Mutating an antibody Fv against a winged helix-turn-helix protein

The target is a winged helix-turn-helix domain-containing protein from Bacillota.

Target sequence: LMGALGSNTTAQEKTLLAFKGLTIDLNTYTVHTNKEEISLTGKELELLKFFTSNPGQVFTKTQLFRNVWDDNYIEDDNTVMVHIRKLRKKIEINPSNPKFIQTVWGIGYKFVGEKLED

Starting Fv, numbered sequentially along each chain: VH: QVQLVQSGAEVKKPGASVKVSCKASGYTFTNYGISWVRQAPGQGIEWMGWINNEYGFANYAQKVQGRVTMTTDRSTSTAYMDLRSLRSDDTAVYYCARLEPDQEDDDPNHYAIDVWGQGTTVTVSS VL: DVVMTQSPLSLPVTLGQPASISCRSSQSLVSFLGINLLNWFQQRPGQSPRRLIYKASNRASGVPDRFSGSGSGTDFTLKISRVEAEDVGFYYCMQNKSSQPTFGGGTKVEIK

Predicted complex (target, then binder):
């Protein structure tokens, strides 16, 4: 039970990342879009957290894998792509024309979003 | 109309360089990539590399690595291929071609060639 | 490198008869999502190549329905149901599964 007791600390980590049309609750593993609240798996949340912490920055599949997956995991060409598709299905209005997690041809992926108030 | 128009034929001596241009029109240049291929007389098609038009990142075929530079100028929607240290076996028709995003797969490494330029003949002879 | 092998290298055909060109890859061209990343191009004499087929079986815009592609994994076929005079030229397969696309050696289609 975490409640409001966090008010006793002055350096508490953010648990909510807010962008125009997308809010991520890092504590409950959920996202809020214009329409609904959707649950994420642990790796989906970690991947989304990594992206939203580095808006506009382009990452290769290898860079995403190394930053989100443990060093003990065997890198697979499909692992990152599968999770990108799962995230898009959950956060994009149209996963086939994504506005948040965009493909950068020949390089990798980036997150695009207008961060709200901070 | 989508169109790729290349610069004219070049005759060069061994050891020289050649720079081929490819001007795109009829689409948003930075939404696509440009691939460069060549075709020696009587031979098949050899991939040389491609460039991301938005970020300028290029990937080169191993056979030409170190001798080729691919660039773009997005203000003129033009791609360039500069091939240095020319040899007689570089004699070929050089094509630029547009790289179409795969909307269904959306893997950044899976892209297709959809539109070709008219070709630029480069002849390297002593 | 993914090696692409075409056969035959030369294919003389009679006008109005079918033609079939084979393309074999050294590795599977099936993506994680089950898509076969194999393309066919036509190069008529004196012209630049044009796309005929993508994803093994999809005809590109403006390509006549006498052209069809089939196959999966490592074995692919381009068929022309009834060869016309304008179909003379070279045909190339290309894989785009790897980050470095590779082409087959080409098949010359000519009228007997």
């Amino acid at each position: 039970l975490m409640g409001a007791l966090g008010s006793n600390t002055t350096a508490q980590e953010k648990t909510l990342l807010a962008f125009k049309g997308l809010t991520i609750d890092l504590n409950t593993y959920t996202v809020h879009t214009n329409k609904e609240e959707i649950s994420l798996t642990g790796k989906e949340l970690e991947l989304l957290k990594f992206f939203t912490s580095n808006p506009g920055q382009v990452f290769t599949k290898t860079q995403l894998f190394r930053n989100v997956w443990d060093d003990n995991y065997i890198e697979d060409d499909n692992t990152v792509m599968v999770h990108i598709r799962k995230l898009r299905k959950k956060i994009e209005i149209n996963p086939s024309n994504p506005k948040f997690i965009q493909t950068v041809w020949g390089i990798g992926y980036k997150f695009v979003g207008e961060k709200l108030e901070d | 109309q989508v169109q790729l128009v290349q610069s004219g034929a070049e005759v060069k001596k061994p050891g020289a360089s050649v720079k081929v241009s490819c001007k795109a029109s009829g689409y948003t240049f930075t939404n696509y990539g440009i691939s460069w291929v060549r075709q020696a007389p009587g031979q098949g098609i050899e991939w040389m590399g491609w460039i991301n038009n938005e970020y300028g990142f290029a990937n080169y075929a191993q056979k030409v690595q170190g001798r080729v530079t691919m660039t773009t100028d997005r203000s003129t929607s033009t791609a360039y291929m500069d091939l240095r240290s020319l040899r007689s076996d570089d004699t070929a028709v050089y094509y630029c071609a547009r790289l179409e995003p795969d909307q269904e797969d959306d893997d950044p490494n899976h892209y297709a060639i959809d539109v070709w330029g008219q070709g630029t003949t480069v002849t390297v002879s002593s | 490198d993914v090696v692409m092998t075409q056969s035959p290298l030369s294919l003389p055909v009679t006008l109005g008869q079918p033609a079939s060109i084979s393309c074999r890859s050294s590795q599977s061209l099936v993506s994680f999502l089950g898509i076969n990343l194999l393309n066919w191009f036509q190069q008529r004499p004196g012209q630049s190549p044009r796309r005929l087929i993508y994803k093994a079986s999809n005809r590109a815009s403006g390509v006549p329905d006498r052209f069809s592609g089939s196959g999966s994994g490592t074995d692919f076929t381009l068929k022309i149901s009834r060869v016309e005079a304008e179909d003379v030229g070279f045909y190339y397969c290309m894989q785009n599964k790897s980050s470095q696309p590779t082409f087959g050696g080409g098949t010359k289609v000519e009228i007997k």

Every structure and binding effect here is a computer prediction, not a measurement.

1. Q: VH Tyr55 lies against target Val58, Val104 and Ile107 and hydrogen-bonds to Lys110. VH Phe57 also meets Ile107, while VH Glu104 has no steady partner. How would you characterise the outcome of VH Y55L, F57L and E104R? A: Impaired binding is predicted, so the starting design remains the reference. No reliable bound structure emerges. Two leucines may cover the target's hydrophobic patch less well than two rings, but the charge reversal could also be responsible.

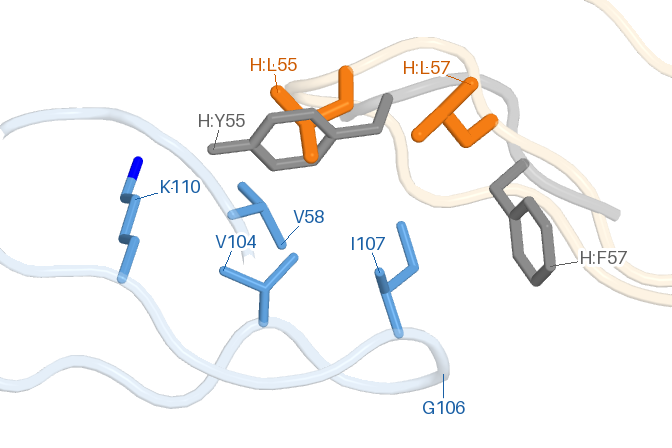
VH Y55L and F57L near target Val58, Val104, Ile107 and Lys110, with old side chains gray, new ones orange and target residues blue. Throughout, dashed lines are the polar contacts of just the one model drawn; the discussion ignores those that don't recur across predictions.

2. Q: Are VH Y55F and E104I, which remove the hydroxyl that bonds to target Lys110 and replace the unpartnered glutamate, expected to increase affinity? A: No; a decrease is expected, and the reference stands. The complex is too uncertain to show new contacts, and the loss cannot be assigned to either mutation alone.

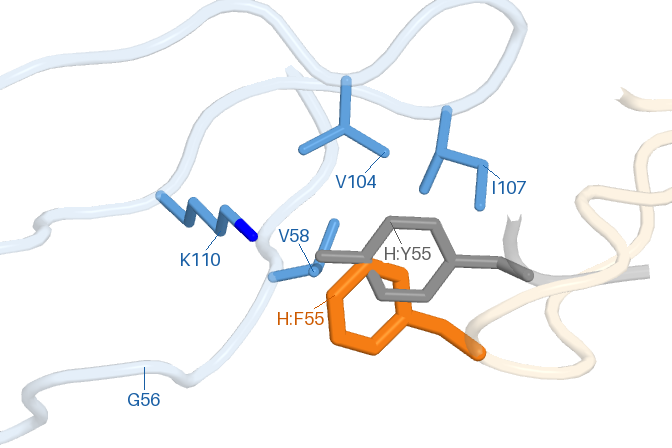
VH Y55F beside target Val58, Val104, Ile107 and Lys110.

3. Q: VH Phe57 rests on target Ile107, and VH Tyr111 makes no lasting contact. Would VH F57Y and Y111V make the binder better? A: Probably, yes, and this candidate becomes the reference. Tyr57 keeps the Ile107 contact, and Val111 now sits against target Trp105. VH Asp107 and Pro108 gain packing with target Lys61, although VH Tyr55 leaves target Val58 and Ile107. The smaller valine may let CDR-H3 settle closer, but its contribution is not isolated.

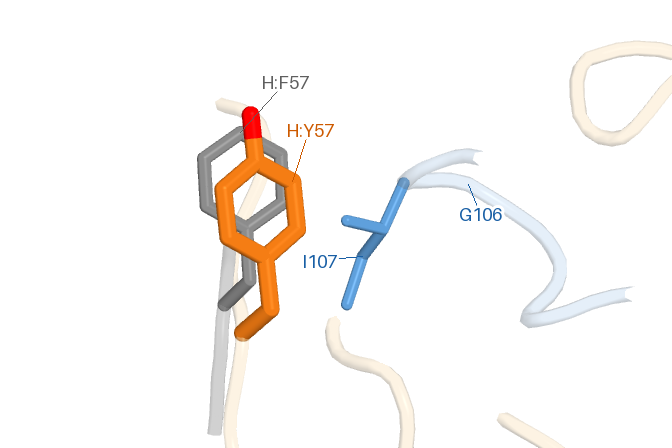
VH F57Y beside target Gly106 and Ile107.

4. Q: VH Tyr55 now touches target Val104 and Lys110, and VH Glu104 remains free. VH Asp106 forms salt bridges with target Arg85 and Arg88 and a backbone hydrogen bond to Tyr109. Should a candidate with VH Y55A, E104L and D106N bind worse than the reference? A: Yes, it is predicted to bind worse and is set aside. Its placement on the target is uncertain. Removing an aromatic ring and neutralising the partner of two arginines are both plausible costs.

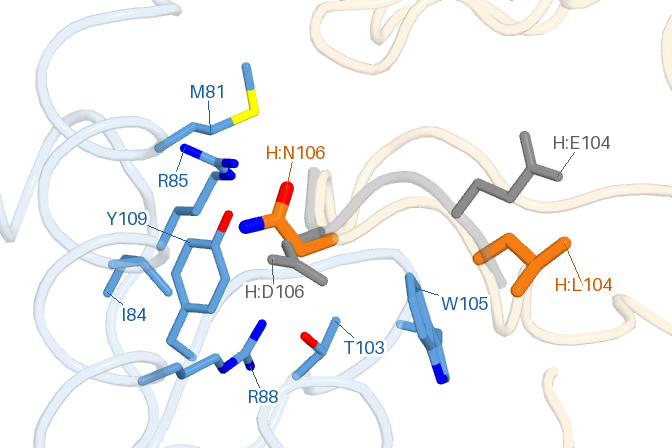
VH D106N and E104L with target Arg85, Arg88, Trp105 and Tyr109.

5. Q: VH Gly33 has no steady contact, while VL Phe32 lies on target helix residues Asn78, Met81 and Val82. Is binding lower or higher after VH G33S and VL F32S? A: Much lower, by prediction, so neither is kept. No dependable complex is obtained. Serine is probably too small and polar to replace the ring on that helix, though adding a side chain at the glycine may also disturb CDR-H1.

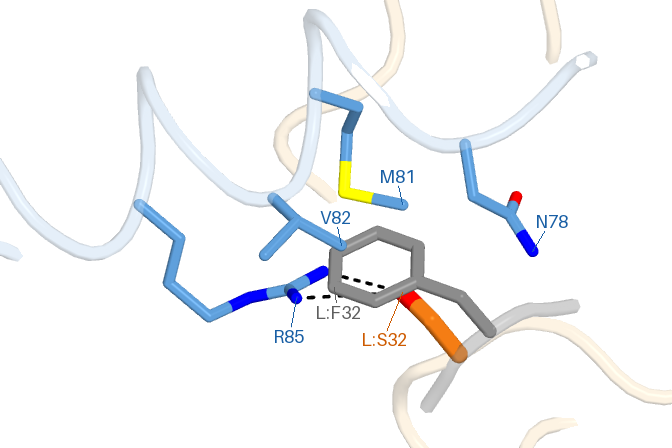
VL F32S with target Asn78, Met81, Val82 and Arg85.

6. Q: VH Val111 touches target Trp105, and VL Gln100 has no regular partner. If VH V111L and VL Q100P were adopted, would they be worth keeping? A: Not especially; predicted binding barely changes, and the reference stays. Leu111 reaches target Gly106 as well as Trp105, while VL Pro100 remains unengaged. VH position 111 appears to accept either aliphatic side chain, and an added contact need not bring a gain.

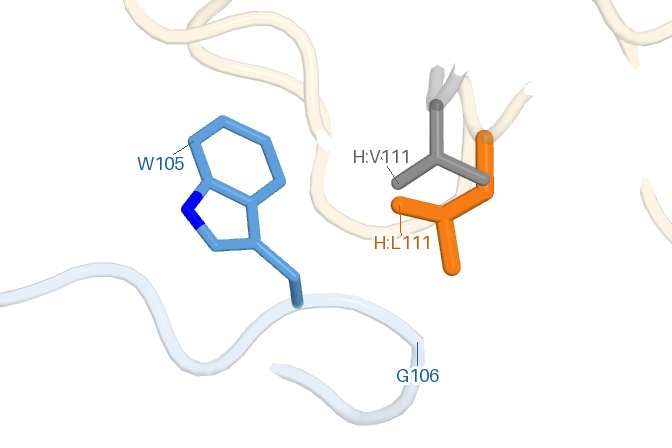
VH V111L next to target Trp105 and Gly106.

7. Q: VH Tyr55 contacts target Val104 and Lys110, whereas VH Asp105 holds nothing steadily. What is the binding outcome of VH Y55N and D105S? A: Impaired binding is computed, and both are dropped. Asn55 only grazes target Val104, Ser105 only brushes target Trp105, and VH Pro108 loses its packing against target Lys61. A short polar amide probably cannot supply the broad surface that a ring offers at position 55.

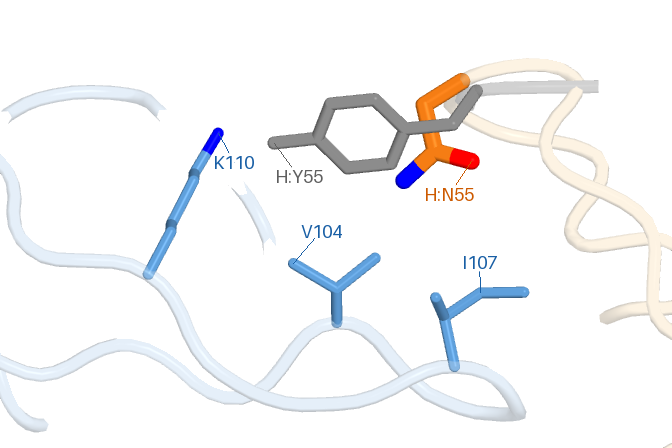
VH Y55N near target Val104, Ile107 and Lys110.

8. Q: VH Asn52 hydrogen-bonds to the backbone of target Trp105, and VL Phe32 covers target Asn78, Met81 and Val82. Are VH N52K and VL F32Y expected to raise affinity? A: No; a decrease is expected, leaving the reference in place. The binding geometry is unresolved. Lysine may be too long to reproduce the backbone bond, or the added hydroxyl may fit poorly against the helix.

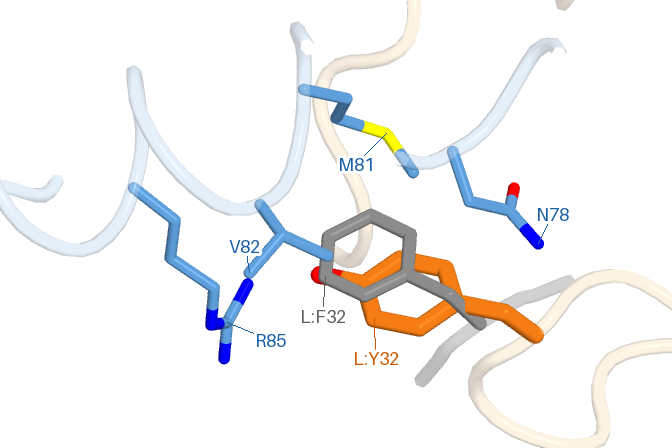
VL F32Y facing target Asn78, Met81, Val82 and Arg85.

9. Q: VH Pro108 nestles among target Lys61, Ile107, Gly108 and Tyr109, and its backbone hydrogen-bonds to that of target Gly106. VH Asp105 has no stable contact. Would VH D105N and P108S improve the binder? A: Probably not; it looks far worse and is discarded. No trustworthy arrangement is found. Proline both fills this site and restricts the loop's shape, so its loss is the likelier cause, though the two mutations are not tested separately.

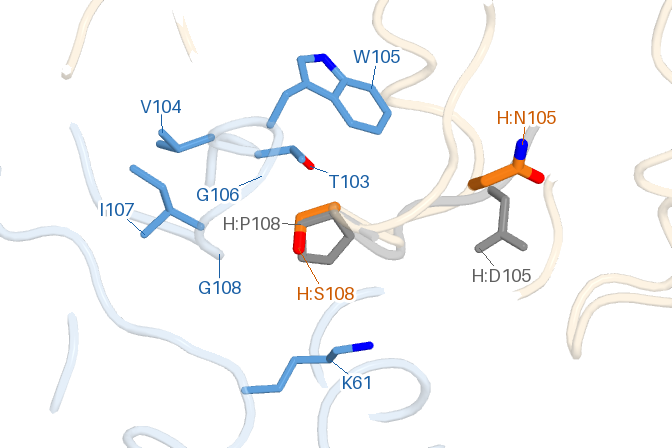
VH P108S and D105N with target Lys61 and the stretch from Thr103 to Gly108.

10. Q: VH Tyr55 leans on target Val104 and Lys110 and hydrogen-bonds to the latter, while VH Gln103 lacks a steady partner. In deciding what to keep, should we expect VH Y55F with Q103K to bind worse than the reference? A: No, it is predicted to bind better and becomes the reference. Phe55 retains both packing contacts without the hydrogen bond, and Lys103 lightly touches target Trp105. The ring thus seems to matter more than the hydroxyl. Y55F also appears in candidate 2, which suggests that the loss there comes from E104I or from the different surrounding sequence.

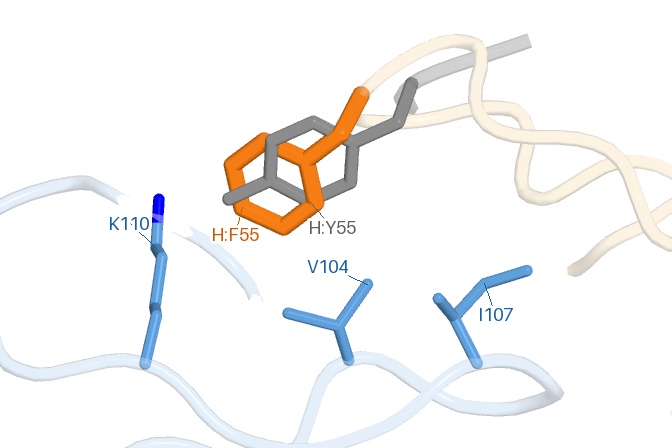
VH Y55F against target Val104, Ile107 and Lys110.

11. Q: VH Asp107 forms a salt bridge with target Lys61 but sits near the like-charged target Asp77. VL Phe32 still covers target Asn78, Met81 and Val82. Is binding lower or higher after VH D107M and VL F32M? A: Far lower in the prediction, so the reference holds. Met107 touches target Met81 instead of Lys61, and Met32 keeps only Asn78 and Val82. VH Asp106 also loses target Met81 and its salt bridge to Arg85. The lost charge pairs and ring probably outweigh any relief from repulsion.

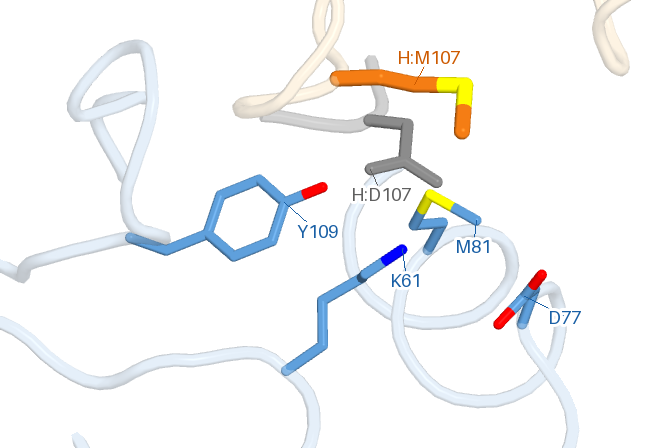
VH D107M among target Lys61, Asp77, Met81 and Tyr109.

12. Q: VH Glu100 has no steady contact, VH Asp102 skims target Trp105, and VH Asn109 just reaches target Lys61, Gly106 and Ile107. Would VH E100D, D102I and N109D be worth keeping? A: Yes, modelled binding improves, giving a new reference. Asp109 forms a salt bridge with target Lys61, and VH Lys103 now rests against target Trp105. Asp100 stays unengaged, and Ile102 still only skims Trp105. A second carboxylate at Lys61, alongside VH Asp107, is the most visible explanation, but the gain belongs to the three mutations together.

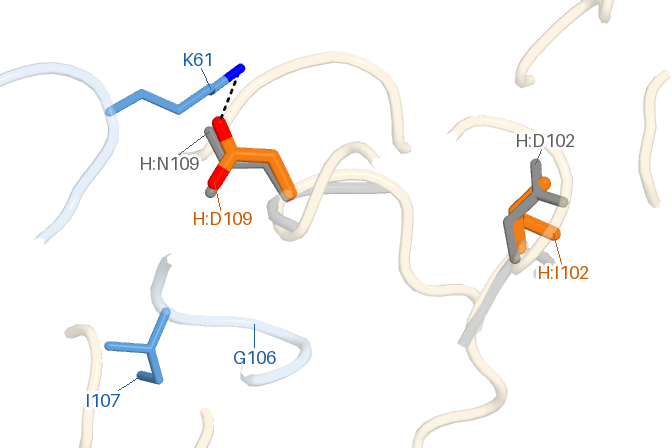
VH N109D and D102I with target Lys61, Gly106 and Ile107.

13. Q: VH Phe55 lies against target Val104 and Lys110, and VH Pro101 against target Trp105. How would you characterise the outcome of VH F55Y and P101L? A: Binding is predicted to be impaired, and neither is retained. Tyr55 recovers the Lys110 hydrogen bond and touches target Val58 and Val104, while Leu101 still meets Trp105. Elsewhere, VH Asp107 gains target Met81, but VH Asn52, Asp106 and Pro108 lose interactions with target Val104, Arg85 and Lys61, respectively. Removing the proline may reshape CDR-H3, so that local gains come with losses farther away.

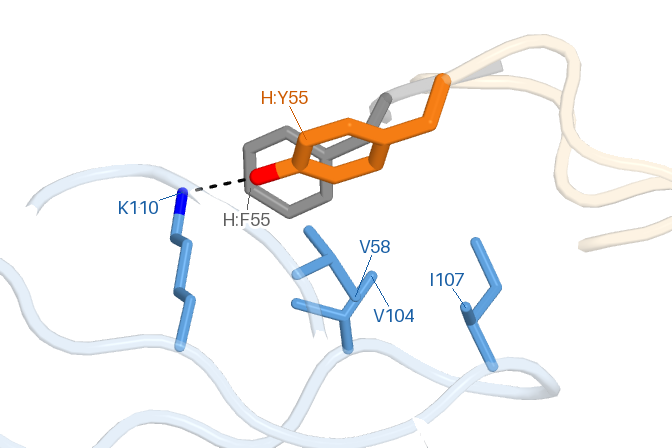
VH F55Y beside target Val58, Val104, Ile107 and Lys110.

14. Q: VL Leu33 rests on target Arg85, and VH Ala112 makes no consistent contact. Are VH A112S and VL L33E expected to increase affinity? A: Yes, an increase is expected, and this candidate takes over as the reference. Glu33 preserves the packing against Arg85 and adds a salt bridge, while the backbone of VH Glu104 gains a hydrogen bond to the same arginine. Glutamate plausibly suits both the arginine's aliphatic stem and its charged tip. Ser112 has no steady target contact, though an indirect contribution is possible.

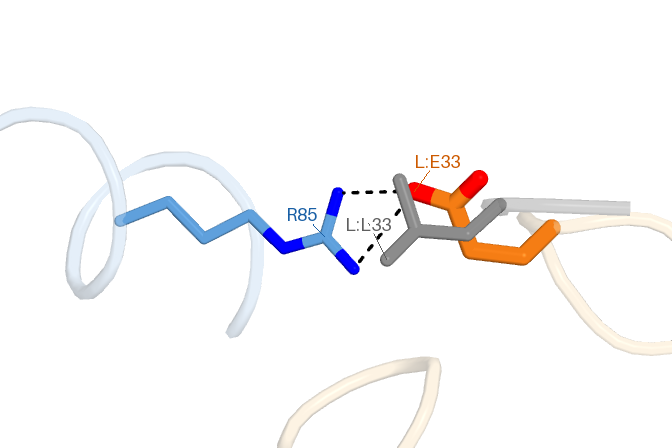
VL L33E next to target Arg85.

15. Q: VH Phe55 contacts target Val104 and Lys110, VH Tyr57 contacts target Val58 and Ile107, and VH Lys103 lies on target Trp105. Should the candidate with VH F55Y, Y57F and K103Q bind worse than the reference? A: Yes, far worse by prediction, so these reversions are rejected. Tyr55 hydrogen-bonds to Lys110 but leaves Val104, Phe57 loses Val58, and Gln103 still meets Trp105. The bond from VH Glu104 to target Arg85 disappears, as does the contact of VH Val111 with target Gly106. Several modest changes seem to add up to a poorer fit, with no single culprit established.

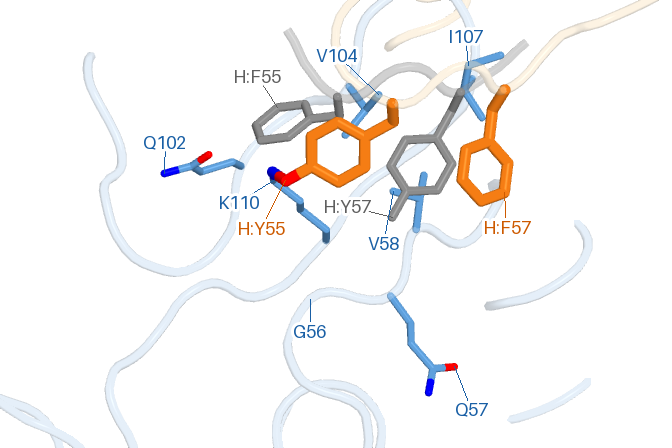
VH Y57F and F55Y near target Val58, Val104, Ile107 and Lys110.

16. Q: VH Asp109 pairs with target Lys61, and VL Phe32 sits on target Asn78, Met81 and Val82. Is binding lower or higher after VH D109P and VL F32W? A: Predicted binding is much lower, and the reference is unchanged. Trp32 touches the same three residues, while Pro109 gives up the salt bridge and meets target Trp105. VH Asn52 and Leu99 also gain packing with Trp105, but VH Lys103 loses it, and VH Phe55 leaves target Lys110. The missing charge and a shifted loop may explain the loss, although the bulkier ring could contribute.

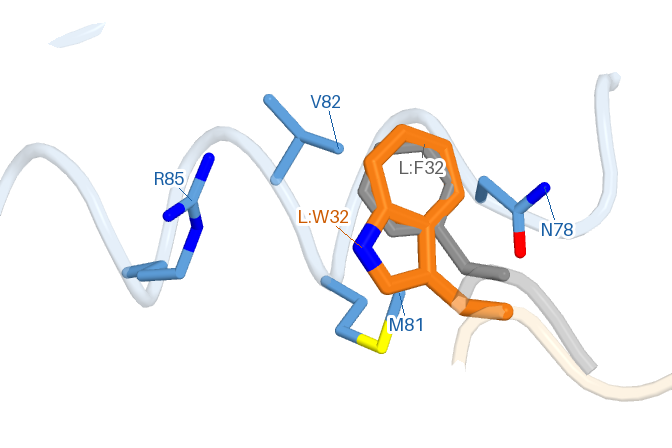
VL F32W against target Asn78, Met81, Val82 and Arg85.

The best design overall is candidate 14, predicted to bind far better than the start and with a confidently modelled interface. It carries VH Y55F, F57Y, E100D, D102I, Q103K, N109D, Y111V and A112S, together with VL L33E.

Final sequence: VH: QVQLVQSGAEVKKPGASVKVSCKASGYTFTNYGISWVRQAPGQGIEWMGWINNEFGYANYAQKVQGRVTMTTDRSTSTAYMDLRSLRSDDTAVYYCARLDPIKEDDDPDHVSIDVWGQGTTVTVSS VL: DVVMTQSPLSLPVTLGQPASISCRSSQSLVSFEGINLLNWFQQRPGQSPRRLIYKASNRASGVPDRFSGSGSGTDFTLKISRVEAEDVGFYYCMQNKSSQPTFGGGTKVEIK

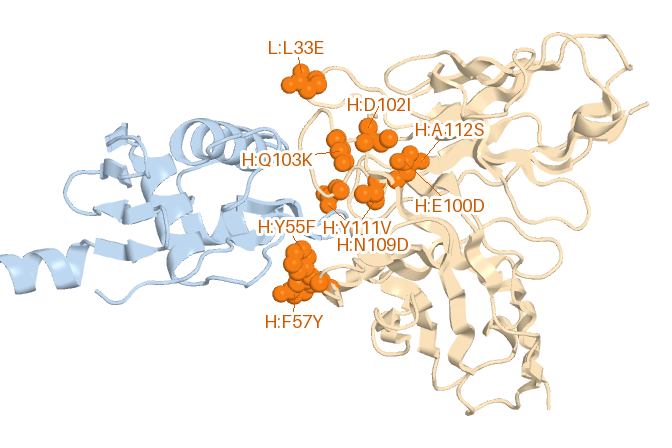
The whole final complex, with the target pale blue, the binder pale orange and side chains that differ from the start as orange spheres.

What, then, does this target want from a binder? The predictions favor aromatic rings on two patches: VH Phe55 and Tyr57 over target Val58, Val104, Ile107 and Lys110, and VL Phe32 on the helix bearing Asn78, Met81 and Val82. They also favor acidic partners for two basic residues, with VH Asp107 and Asp109 at target Lys61 and VL Glu33 at target Arg85. The target's Trp105 and Gly106 loop is held by hydrogen bonds from VH Trp50, Asn52 and the Pro108 backbone, and by packing from VH Pro101, Lys103 and an aliphatic residue at 111.

The predictions disfavor candidates that remove the ring at VH 55, replace VL Phe32, VH Asn52 or VH Glu104, neutralise VH Asp106, Asp107 or Asp109, or give up either CDR-H3 proline. Because every candidate combines mutations, these preferences are inferences from the pattern as a whole.